Laboratory notes on an antibody Fv against an ESAT-6-like protein

Target, an ESAT-6-like protein from Clostridium: MADKIRLTVSEIDHTASVFAKNGQDIENVLKALTNEKNKLVSSWEGDAAKAFSSEFDQFAPQVTQFAKLVEQIGQQLKSASKTMQDTDAKVASALHR
Starting binder, an antibody Fv made of a VH and a VL chain: VH: EVQLQQSGTVLARPGASVKMSCEASGYTDDIYTSHWVKQRPGQGLEWIGAINTYKDQISYIQKFKGKAKLTAVTSTTSVYMELSSLTNEDSAVYYCTLGILVGNMEYWGQGTLVTVSA VL: EIVLTQSPVTLSVTPGDSVSLSCRASRDINIFLHWFQQTSHESPRLLIKYATSLESGIPSRFSGSGSGTDFTLSINSVETEDFGMYFCQQDLDDVSTFGGGTKLEIK

A model of the two together, with the target as the first chain:
Amino acid sequence: MADKIRLTVSEIDHTASVFAKNGQDIENVLKALTNEKNKLVSSWEGDAAKAFSSEFDQFAPQVTQFAKLVEQIGQQLKSASKTMQDTDAKVASALHR
Amino acid sequence: EVQLQQSGTVLARPGASVKMSCEASGYTDDIYTSHWVKQRPGQGLEWIGAINTYKDQISYIQKFKGKAKLTAVTSTTSVYMELSSLTNEDSAVYYCTLGILVGNMEYWGQGTLVTVSA
Amino acid sequence: EIVLTQSPVTLSVTPGDSVSLSCRASRDINIFLHWFQQTSHESPRLLIKYATSLESGIPSRFSGSGSGTDFTLSINSVETEDFGMYFCQQDLDDVSTFGGGTKLEIK
């Protein structure tokens, strides 16, 4: 039982890390695209530039929500992993002879 | 739950260097951004720099380039800041922070008071 | 380096009043603007991220609005625990900056 829980905890912790890394990647892509948008519209004036900038800005909150959701899943997995470890320790303690 | 513990108060002479530490507990991933923030008495917050452990990137605001040096030990989630060539203007509380996803400052240490006097 | 200008510098109010605090960026930072509260002798705490997203555990009387260069933190019906300093912070670039702060004080 303890060895199966350790293996499951290790797999959950790995998956949590993968979600955290991809959450950061999504955020970094959005920041890079925001900077490119700002460069483009700084030299591009008129209604078309304003419309492009407005459409991009409306999109950005959805991307940040997705990045945060991805990170939150990783944190939830870490919490589940911790709970499994604590439960196993309590059971092992209760079974000591 | 993540908690940041910073090293204790420093009393230093002008021209000296100080190295302060920040250690996180309750966080076990090696992916985070740690920021350092200065606050002089009765004044606002001043961003110094940050370490992003995913990008392996250290950034400083221009004022602190060559003044502050940030290092990290990800296996223990420990971050260090060294301030060199101390002057009266370096007397302040220095905060460390930890952010995970967006580099924002979700968790804050209690601060390290640095006092520089002749 | 991106400059954040907060106004007013000081706001004196009575508990129960509603207030708005302004933060203006020197260039378009989209939604990469975050709000912090600092009560006396304590570390700052995050209130709002991405201009509008309330941080977990923060009372719903706090709200944020704006994008681009003009941002607002609103407090609906100020409570006695809300008095203190408020800072905006941007992290669009790898080099972050804070605004100068707004002091919310009891009248």
């Amino acid at each position: 039982m303890a060895d199966k829980i350790r293996l499951t905890v290790s797999e959950i912790d790995h998956t949590a890390s993968v979600f955290a890394k991809n959450g950061q990647d999504i955020e970094n892509v959005l920041k890079a695209l925001t900077n490119e948008k700002n460069k483009l519209v700084s030299s591009w004036e008129g209604d078309a530039a304003k419309a492009f900038s407005s459409e991009f800005d409306q999109f950005a909150p959805q991307v940040t929500q997705f990045a945060k959701l991805v990170e939150q899943i990783g944190q939830q997995l870490k919490s589940a992993s911790k709970t499994m470890q604590d439960t196993d320790a309590k059971v092992a303690s209760a079974l000591h002879r | 739950e993540v908690q940041l513990q910073q090293s204790g108060t420093v009393l230093a002479r002008p021209g000296a260097s100080v190295k302060m530490s920040c250690e996180a507990s309750g966080y076990t991933d090696d992916i985070y951004t740690s920021h350092w923030v200065k606050q002089r008495p009765g004044q606002g917050l001043e961003w110094i720099g940050a370490i992003n452990t995913y990008k392996d990137q250290i950034s400083y605001i221009q004022k602190f380039k060559g003044k502050a040096k940030l290092t990290a030990v990800t296996s223990t989630t420990s971050v260090y800041m060294e301030l060199s060539s101390l002057t009266n203007e370096d007397s302040a509380v220095y905060y460390c922070t930890l952010g995970i996803l967006v580099g924002n400052m979700e968790y804050w240490g209690q601060g390290t008071l640095v006092t520089v006097s002749a | 380096e991106i400059v954040l200008t907060q106004s007013p510098v000081t706001l004196s109010v009575t508990p129960g009043d509603s207030v708005s605090l302004s933060c203006r960026a020197s260039r378009d930072i989209n939604i990469f603007l975050h709000w912090f509260q600092q009560t006396s002798h304590e570390s700052p705490r995050l209130l709002i991220k991405y201009a509008t997203s309330l941080e977990s555990g923060i009372p719903s009387r706090f709200s944020g609005s704006g994008s681009g260069t003009d941002f607002t933190l609103s407090i609906n019906s100020v409570e006695t625990e809300d008095f203190g300093m408020y800072f905006c912070q941007q992290d669009l670039d790898d080099v972050s900056t804070f605004g100068g702060g707004t002091k919310l004080e009891i009248k």

ESAT-6-like proteins are small, helical proteins exported by bacteria. Residues were numbered sequentially along each chain, so antibody positions may differ from standard schemes. The structures and the effects described here were likely but unverified predictions from a structural model; nothing was measured.

The modelled site lay on the target's helices. VH covered a stretch around the target's Lys21, Gln24, Glu27 and Glu71. Its Ile31 lay against Lys21, Tyr54 hydrogen-bonded to Asp25, Leu101 met Glu71, and Val102 met Glu27. VL covered the neighboring stretch from Glu27 to Asn38, along with Asp57, Ala60, Pro61 and Thr64. There, Asp28 formed a salt bridge with the target's Lys37, Asn30 hydrogen-bonded to Asp57, Phe32 sat against Glu27, Leu30 and Lys31, Tyr50 hydrogen-bonded to Glu27, and Asp91 paired with Lys31.

Round 1 took the starting design and tried p.Asn30Lys in VL. With p.Asn30Lys, this binder was predicted to grip the target far worse, and the starting design remained the best design so far. Asn30 had rested against the target's Thr34 and hydrogen-bonded to Asp57. With lysine, the model no longer gave a placement that could be trusted, so no new contacts can be read. A longer, charged side chain may simply have suited this spot less well than a compact, neutral one.

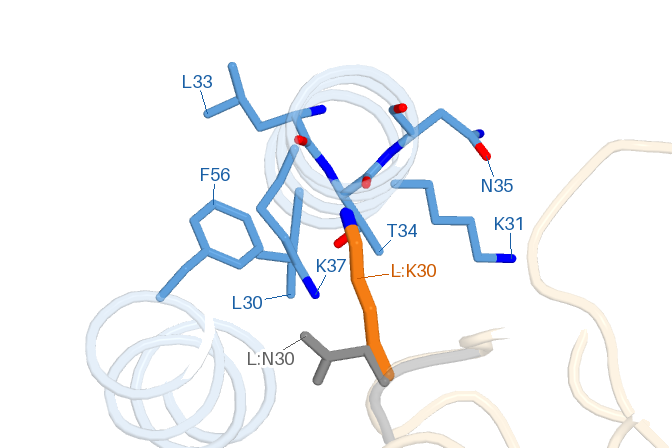
VL p.Asn30Lys laid onto the earlier pose, with the old side chain in gray, the new one in orange, and target residues including Thr34, Lys37 and Phe56 in blue. The close-ups each come from a single predicted structure, whose polar contacts are dashed; the discussion ignores those that don't recur across predictions.

Round 2 tried p.Asp29Lys in VH. In this binder, p.Asp29Lys was predicted to reduce binding, and the best design so far was unchanged. Neither the aspartate nor the lysine held a steady contact with the target, and the whole pose shifted. The contacts therefore do not explain the result. One possibility is that reversing the charge was unwelcome near a target surface that carries several lysines.

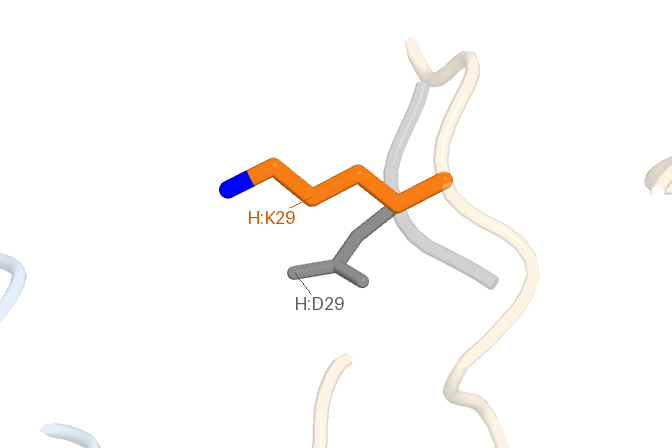
VH p.Asp29Lys, with the old binder laid onto the new pose and no target residue close enough to be drawn.

Round 3 tried p.Phe32Asn in VL. The thing to know about p.Phe32Asn is that it was predicted to weaken the interaction with the target by a large margin, so the best design so far stood. Phe32 had lain across the target's Glu27, Leu30 and Lys31. With asparagine, the model offered no dependable placement. The likely reason is the loss of a broad aromatic surface, which a small polar side chain cannot replace.

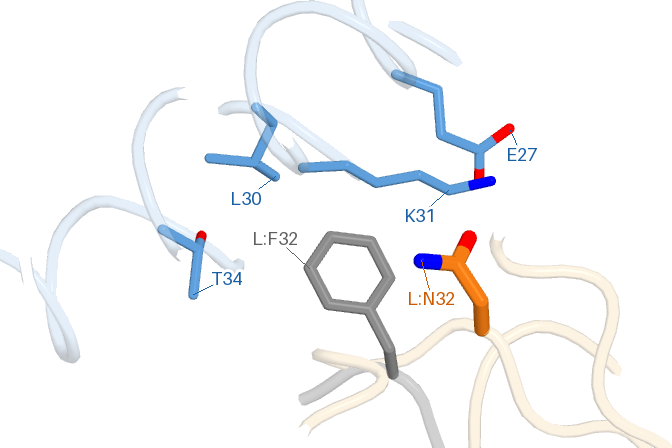
VL p.Phe32Asn, with the target's Glu27, Leu30, Lys31 and Thr34 drawn.

Round 4 tried p.Tyr32Arg + p.Val102Arg, both in VH. Together, p.Tyr32Arg + p.Val102Arg were likely a setback in predicted binding, and the best design so far was kept. Position 32 had no steady contact before or after. Arg102 gained salt bridges with the target's Glu27 and Glu71 and also reached Lys68, where Val102 had touched only Glu27. Elsewhere, VL Asn30 lost its hydrogen bond to Asp57. The new charge pairs evidently did not make up for the rest, perhaps because Arg102 also sat beside a lysine. The two mutations came together, so neither can be blamed alone.

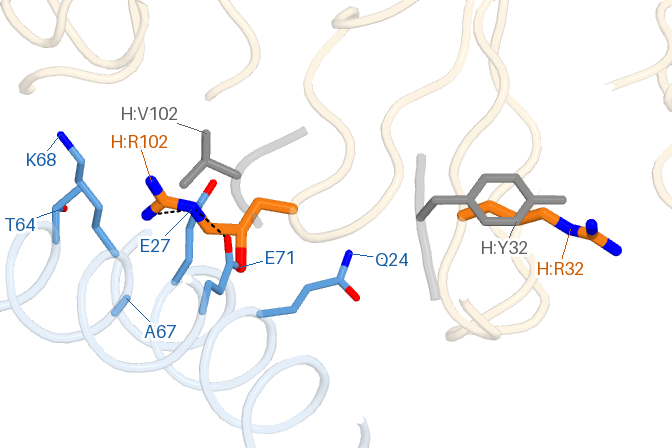
VH p.Val102Arg and p.Tyr32Arg, with target residues including Glu27, Lys68 and Glu71 drawn.

Round 5 tried p.Ile31Leu + p.Val102Leu, both in VH. In comparison to the running best, the binder carrying p.Ile31Leu + p.Val102Leu showed a predicted gain in affinity for the target, and it became the best design so far. Leu31 kept its contact with the target's Lys21 and added Ser17. Leu102 kept Glu27, added Ala67 and Lys68, and made a hydrogen bond to Glu71 through its backbone. VH Tyr54 moved its hydrogen bond from Asp25 to Glu71 and now touched Ala20. The likely benefit was wider nonpolar contact, though the share owed to each leucine is unknown.

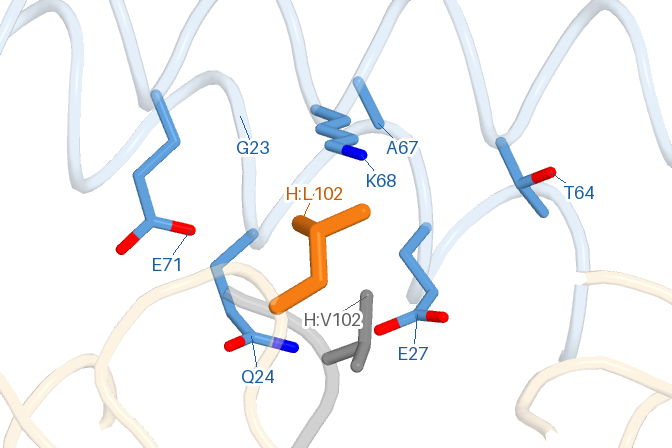
VH p.Val102Leu, with target residues including Glu27, Ala67, Lys68 and Glu71 drawn.

Round 6 tried p.Tyr54Trp in VH. I'd call p.Tyr54Trp a loser for binding the target, as far as the prediction goes, and the best design so far was unchanged. Tyr54 had touched the target's Ala20, Gln24 and Glu71 and hydrogen-bonded to Glu71. Trp54 kept only Gln24, and VH Leu31 lost Ser17. The bulkier ring probably could not settle where tyrosine had.

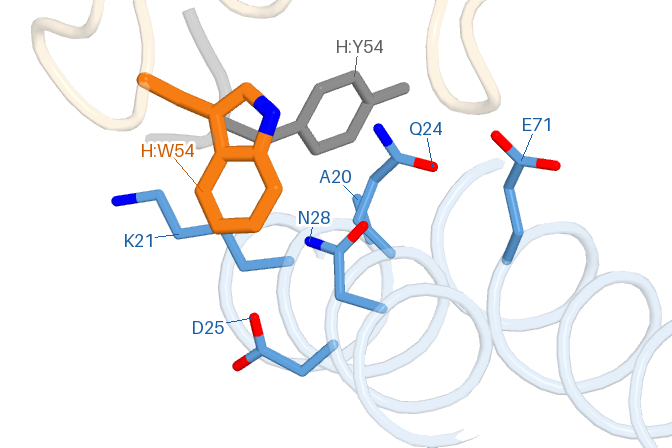
VH p.Tyr54Trp, with target residues including Ala20, Gln24, Asp25 and Glu71 drawn.

Round 7 tried p.Ser34Ala in VH. With p.Ser34Ala, this binder was predicted to grip the target worse, so the best design so far stayed in place. Neither side chain had a steady contact with the target. VH Asp29 gained a salt bridge with the target's Lys78, while VH Leu102 lost Ala67 and VL Asn30 no longer rested against Asp57. These scattered changes do not clearly explain the drop. The serine's polar group may have mattered within the antibody itself.

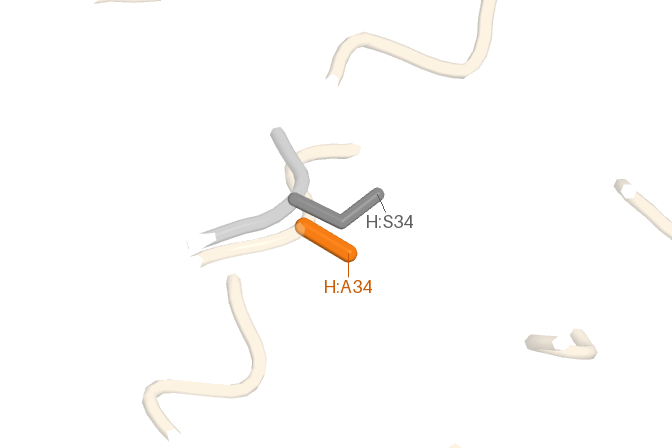
VH p.Ser34Ala, with no target residue close enough to be drawn.

Round 8 tried p.Asn30Ser in VL. In this binder, p.Asn30Ser was predicted to boost binding, and the variant became the best design so far. Asn30 had by then been hydrogen-bonding to the target's Thr34 while resting against Thr34 and Asp57. Ser30 hydrogen-bonded to Asp57 instead, and VL Ser67, a framework residue, also came to hydrogen-bond to Asp57. A smaller polar side chain probably left room for both serines to meet that acidic residue.

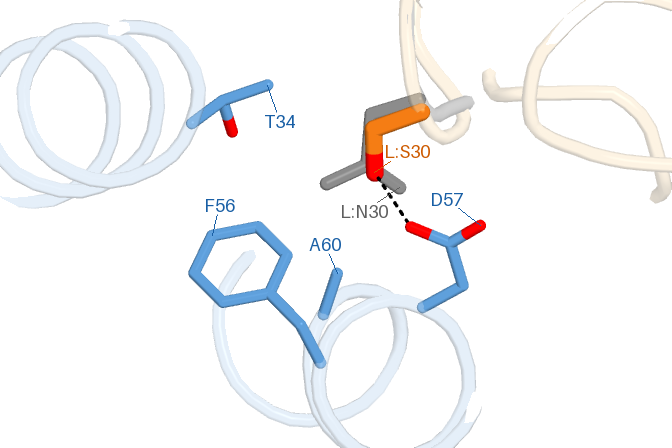
VL p.Asn30Ser, with the target's Thr34, Phe56, Asp57 and Ala60 drawn.

Round 9 tried p.Thr28Ser + p.Gly103Leu, both in VH. The thing to know about p.Thr28Ser + p.Gly103Leu is that the pair was predicted to weaken the interaction with the target, leaving the best design so far as it was. Position 28 had no steady contact either way, and Gly103's slight brush with the target's Gln24 disappeared. VH Leu31 lost Ser17, and the backbone of VH Ile100 lost its hydrogen bond to Gln75. Putting a bulky side chain in place of glycine may have disturbed the loop, but the pair was not separated.

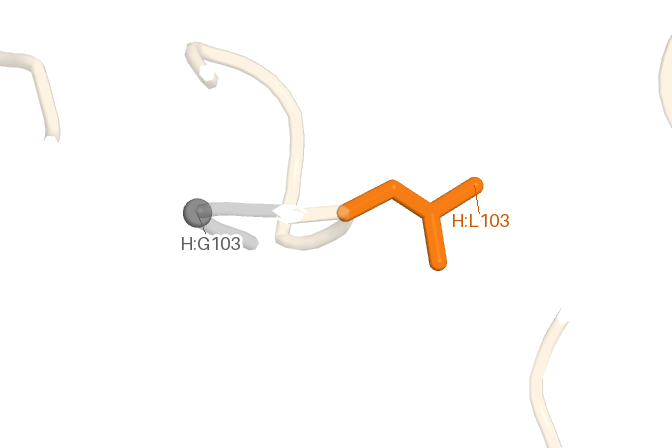
VH p.Gly103Leu, with the old binder laid onto the new pose and no target residue close enough to be drawn.

Round 10 tried p.Leu102Lys in VH. The mutation p.Leu102Lys was likely a severe setback in predicted binding, and the best design so far was retained. Leu102 had rested against the target's Glu27, Ala67 and Lys68, with its backbone hydrogen-bonded to Glu71. The model found no reliable placement for the lysine variant. Despite the acidic residues nearby, a positive charge probably fitted poorly where a nonpolar side chain had met Ala67 and Lys68.

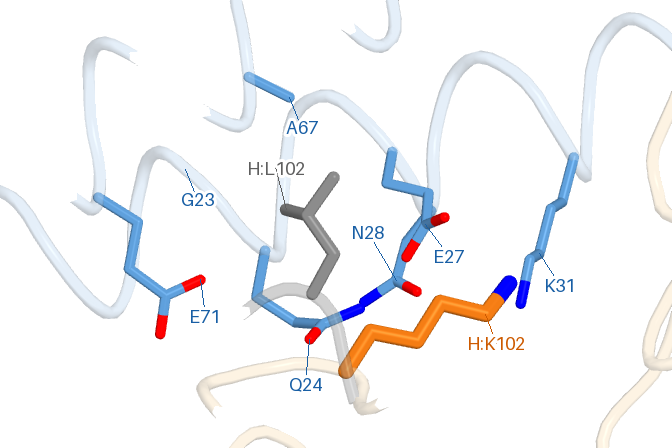
VH p.Leu102Lys laid onto the earlier pose, with target residues including Glu27, Ala67 and Glu71 drawn.

Round 11 tried p.Asp29Phe in VH. In comparison to the running best, the binder carrying p.Asp29Phe showed a predicted gain in affinity for the target, and it became the best design so far. Asp29 had only grazed the target's Lys78. Phe29 lay against Ala16, Ser17, Ala20, Gln75 and Lys78, and VH Tyr27 gained a hydrogen bond to Gln75. VH Leu101 gave up its contact with Lys68. The large aromatic surface probably filled an area the aspartate had left largely unused.

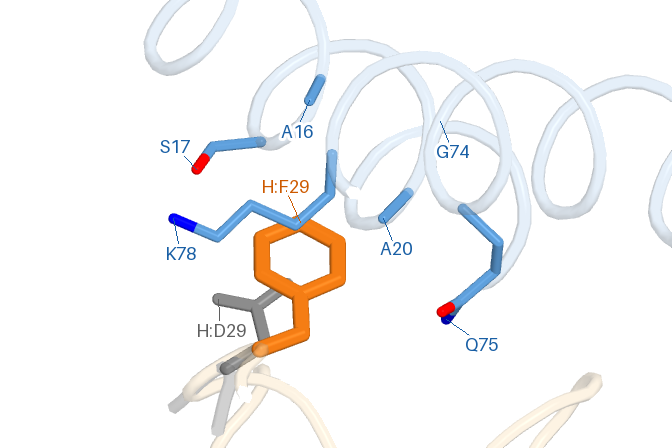
VH p.Asp29Phe, with target residues including Ala16, Ser17, Ala20, Gln75 and Lys78 drawn.

Round 12 tried p.Leu31Asn in VH. I'd call p.Leu31Asn a loser for binding the target, on the model's evidence, and the best design so far was unchanged. Leu31 had rested on the target's Ser17 and Lys21, but Asn31 only grazed Ser17. VH Tyr27 also lost its hydrogen bond to Gln75, and VH Phe29 lost Ser17. A polar side chain likely gave up nonpolar contact here without finding a polar partner.

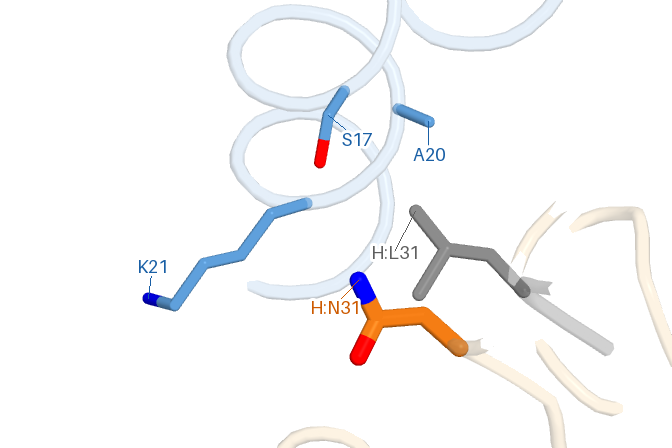
VH p.Leu31Asn, with the target's Ser17, Ala20 and Lys21 drawn.

Round 13 tried p.Phe29Leu in VH + p.Phe32Leu in VL. With p.Phe29Leu + p.Phe32Leu, this binder was predicted to grip the target far worse, and the best design so far was kept. VH Leu29 only skimmed the target's Ser17, Ala20 and Lys78, losing Ala16 and Gln75. VL Leu32 held on to Lys31 but lost Glu27 and Leu30. Leucine is nonpolar too, so the smaller, non-aromatic surface is the likely problem, though the two losses cannot be weighed separately.

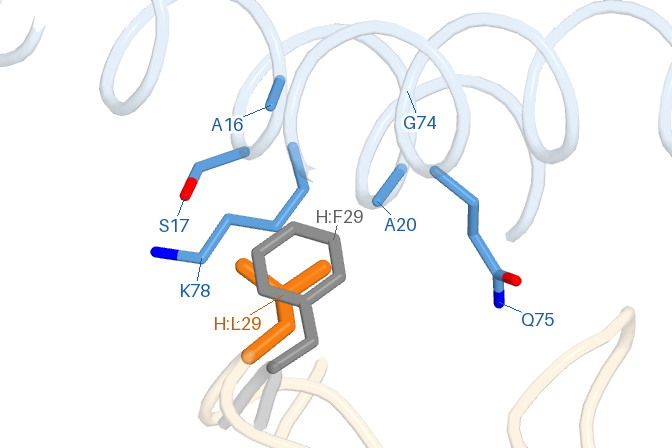
VH p.Phe29Leu, with target residues including Ala16, Ser17, Ala20, Gln75 and Lys78 drawn.

Round 14 tried p.Ser30Val in VL. In this binder, p.Ser30Val was predicted to reduce binding, so the best design so far stood. Ser30 had rested against the target's Thr34 and hydrogen-bonded to Asp57. Val30 touched both residues but could not form that hydrogen bond, and VL Ser67 lost its contacts with Asp57 as well. A nonpolar side chain probably suited this acidic neighbor poorly.

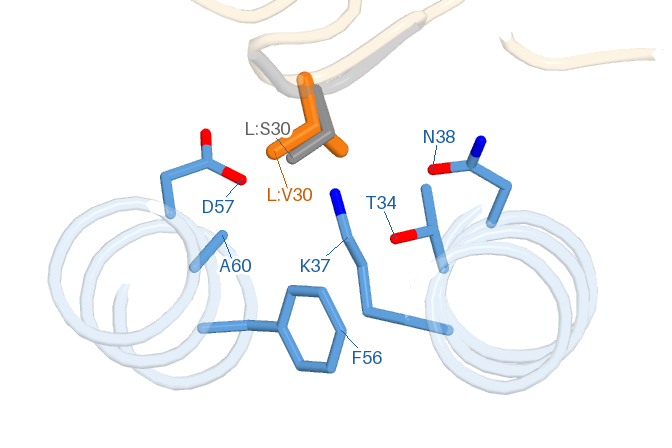
VL p.Ser30Val, with target residues including Thr34, Asp57 and Ala60 drawn.

Round 15 tried p.Asp28Ile + p.Tyr50Phe, both in VL. The thing to know about p.Asp28Ile + p.Tyr50Phe is that the pair was predicted to weaken the interaction with the target, and the best design so far remained. Ile28 kept the backbone hydrogen bond to the target's Asn38 but lost the salt bridge with Lys37 and the hydrogen bond to Ser53. Phe50 still rested against Glu27 and Thr64 but lost its hydrogen bond to Glu27. Losing polar partners on both sides probably outweighed removing Asp28's like charge near Asp57. The separate effects are unknown.

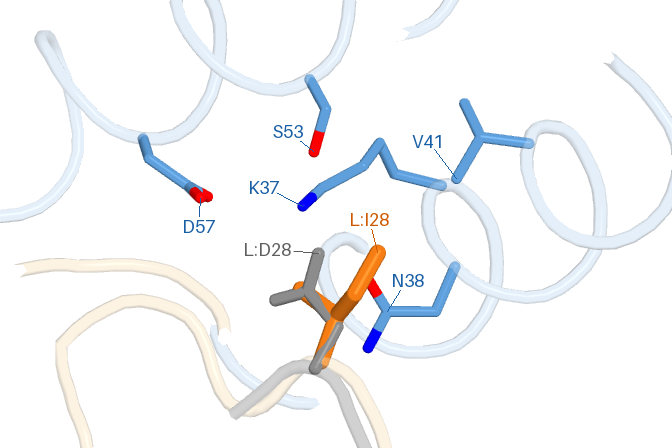
VL p.Asp28Ile, with target residues including Lys37, Asn38, Ser53 and Asp57 drawn.

Round 16 tried p.Ile31Leu + p.Asp91Tyr, both in VL. The pair p.Ile31Leu + p.Asp91Tyr was likely a setback in predicted binding, and the best design so far did not change. Leu31 kept the target's Ala60 and Pro61 and added Thr64. Tyr91 kept the backbone hydrogen bond to Lys31 but lost the salt bridge, and VL Ser67 lost Asp57. The missing charge pair is a plausible cause, but the pair was never split.

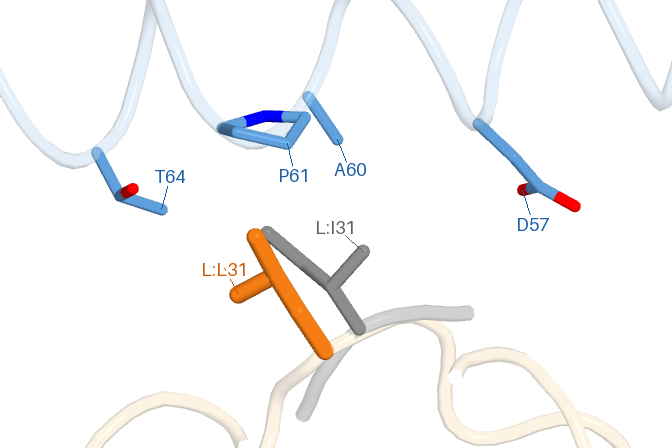
VL p.Ile31Leu, with the target's Asp57, Ala60, Pro61 and Thr64 drawn.

Round 17 tried p.Leu102Ala in VH + p.Ser30Pro in VL. In comparison to the running best, the binder carrying p.Leu102Ala + p.Ser30Pro showed a large predicted loss of affinity for the target, and the best design so far was kept. Ala102 held the backbone hydrogen bond to the target's Glu71 but lost Glu27, Ala67 and Lys68. Pro30 touched Thr34 and Asp57 without a hydrogen bond, and VL Ser67 lost Asp57. Lost nonpolar surface in VH and lost polar contact in VL probably both contributed, in unknown proportion.

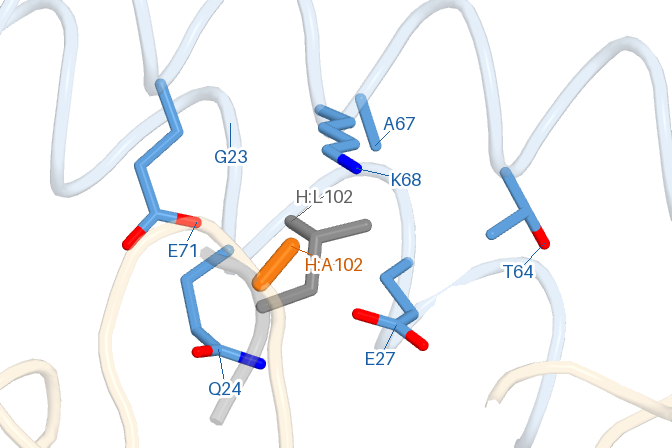
VH p.Leu102Ala, with target residues including Glu27, Ala67, Lys68 and Glu71 drawn.

The overall best was the design from round 11. It carried p.Asp29Phe, p.Ile31Leu and p.Val102Leu in VH and p.Asn30Ser in VL, and was predicted to bind far better than the starting design.

Final binder, VH and VL: VH: EVQLQQSGTVLARPGASVKMSCEASGYTFDLYTSHWVKQRPGQGLEWIGAINTYKDQISYIQKFKGKAKLTAVTSTTSVYMELSSLTNEDSAVYYCTLGILLGNMEYWGQGTLVTVSA VL: EIVLTQSPVTLSVTPGDSVSLSCRASRDISIFLHWFQQTSHESPRLLIKYATSLESGIPSRFSGSGSGTDFTLSINSVETEDFGMYFCQQDLDDVSTFGGGTKLEIK

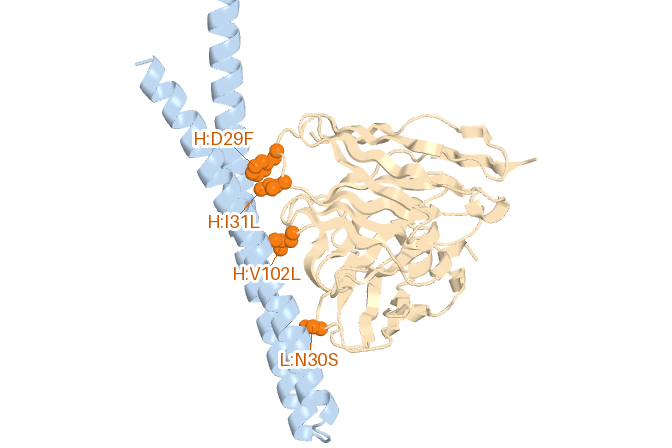
The whole final complex, with the target in pale blue, the binder in pale orange, and the side chains that differ from the start shown as orange spheres.

For this target, the predictions favored nonpolar VH side chains over the surface running from Ala16 to Lys21 and across to Ala67 and Lys68. VH 29 favored phenylalanine over aspartate, and lysine fared worse than aspartate. VH 31 favored leucine over asparagine. VH 102 favored leucine over lysine; arginine and alanine also fell short there, but each was tried alongside another mutation. VH 54 favored tyrosine, which reached Glu71, over tryptophan.

In VL, position 30 wanted something small and polar beside Asp57: serine did better than asparagine, and lysine and valine did worse. Position 32 wanted phenylalanine against Glu27, Leu30 and Lys31; asparagine was costly, and leucine looked poor in a paired test. Asp28 and Asp91, facing Lys37 and Lys31, and Tyr50, facing Glu27, seem worth keeping, though they were only tested in pairs. The main things to avoid were lysine at VH 102 or VL 30, trimming the large nonpolar side chains, and assuming that a residue without target contact, such as VH Ser34, is free to change.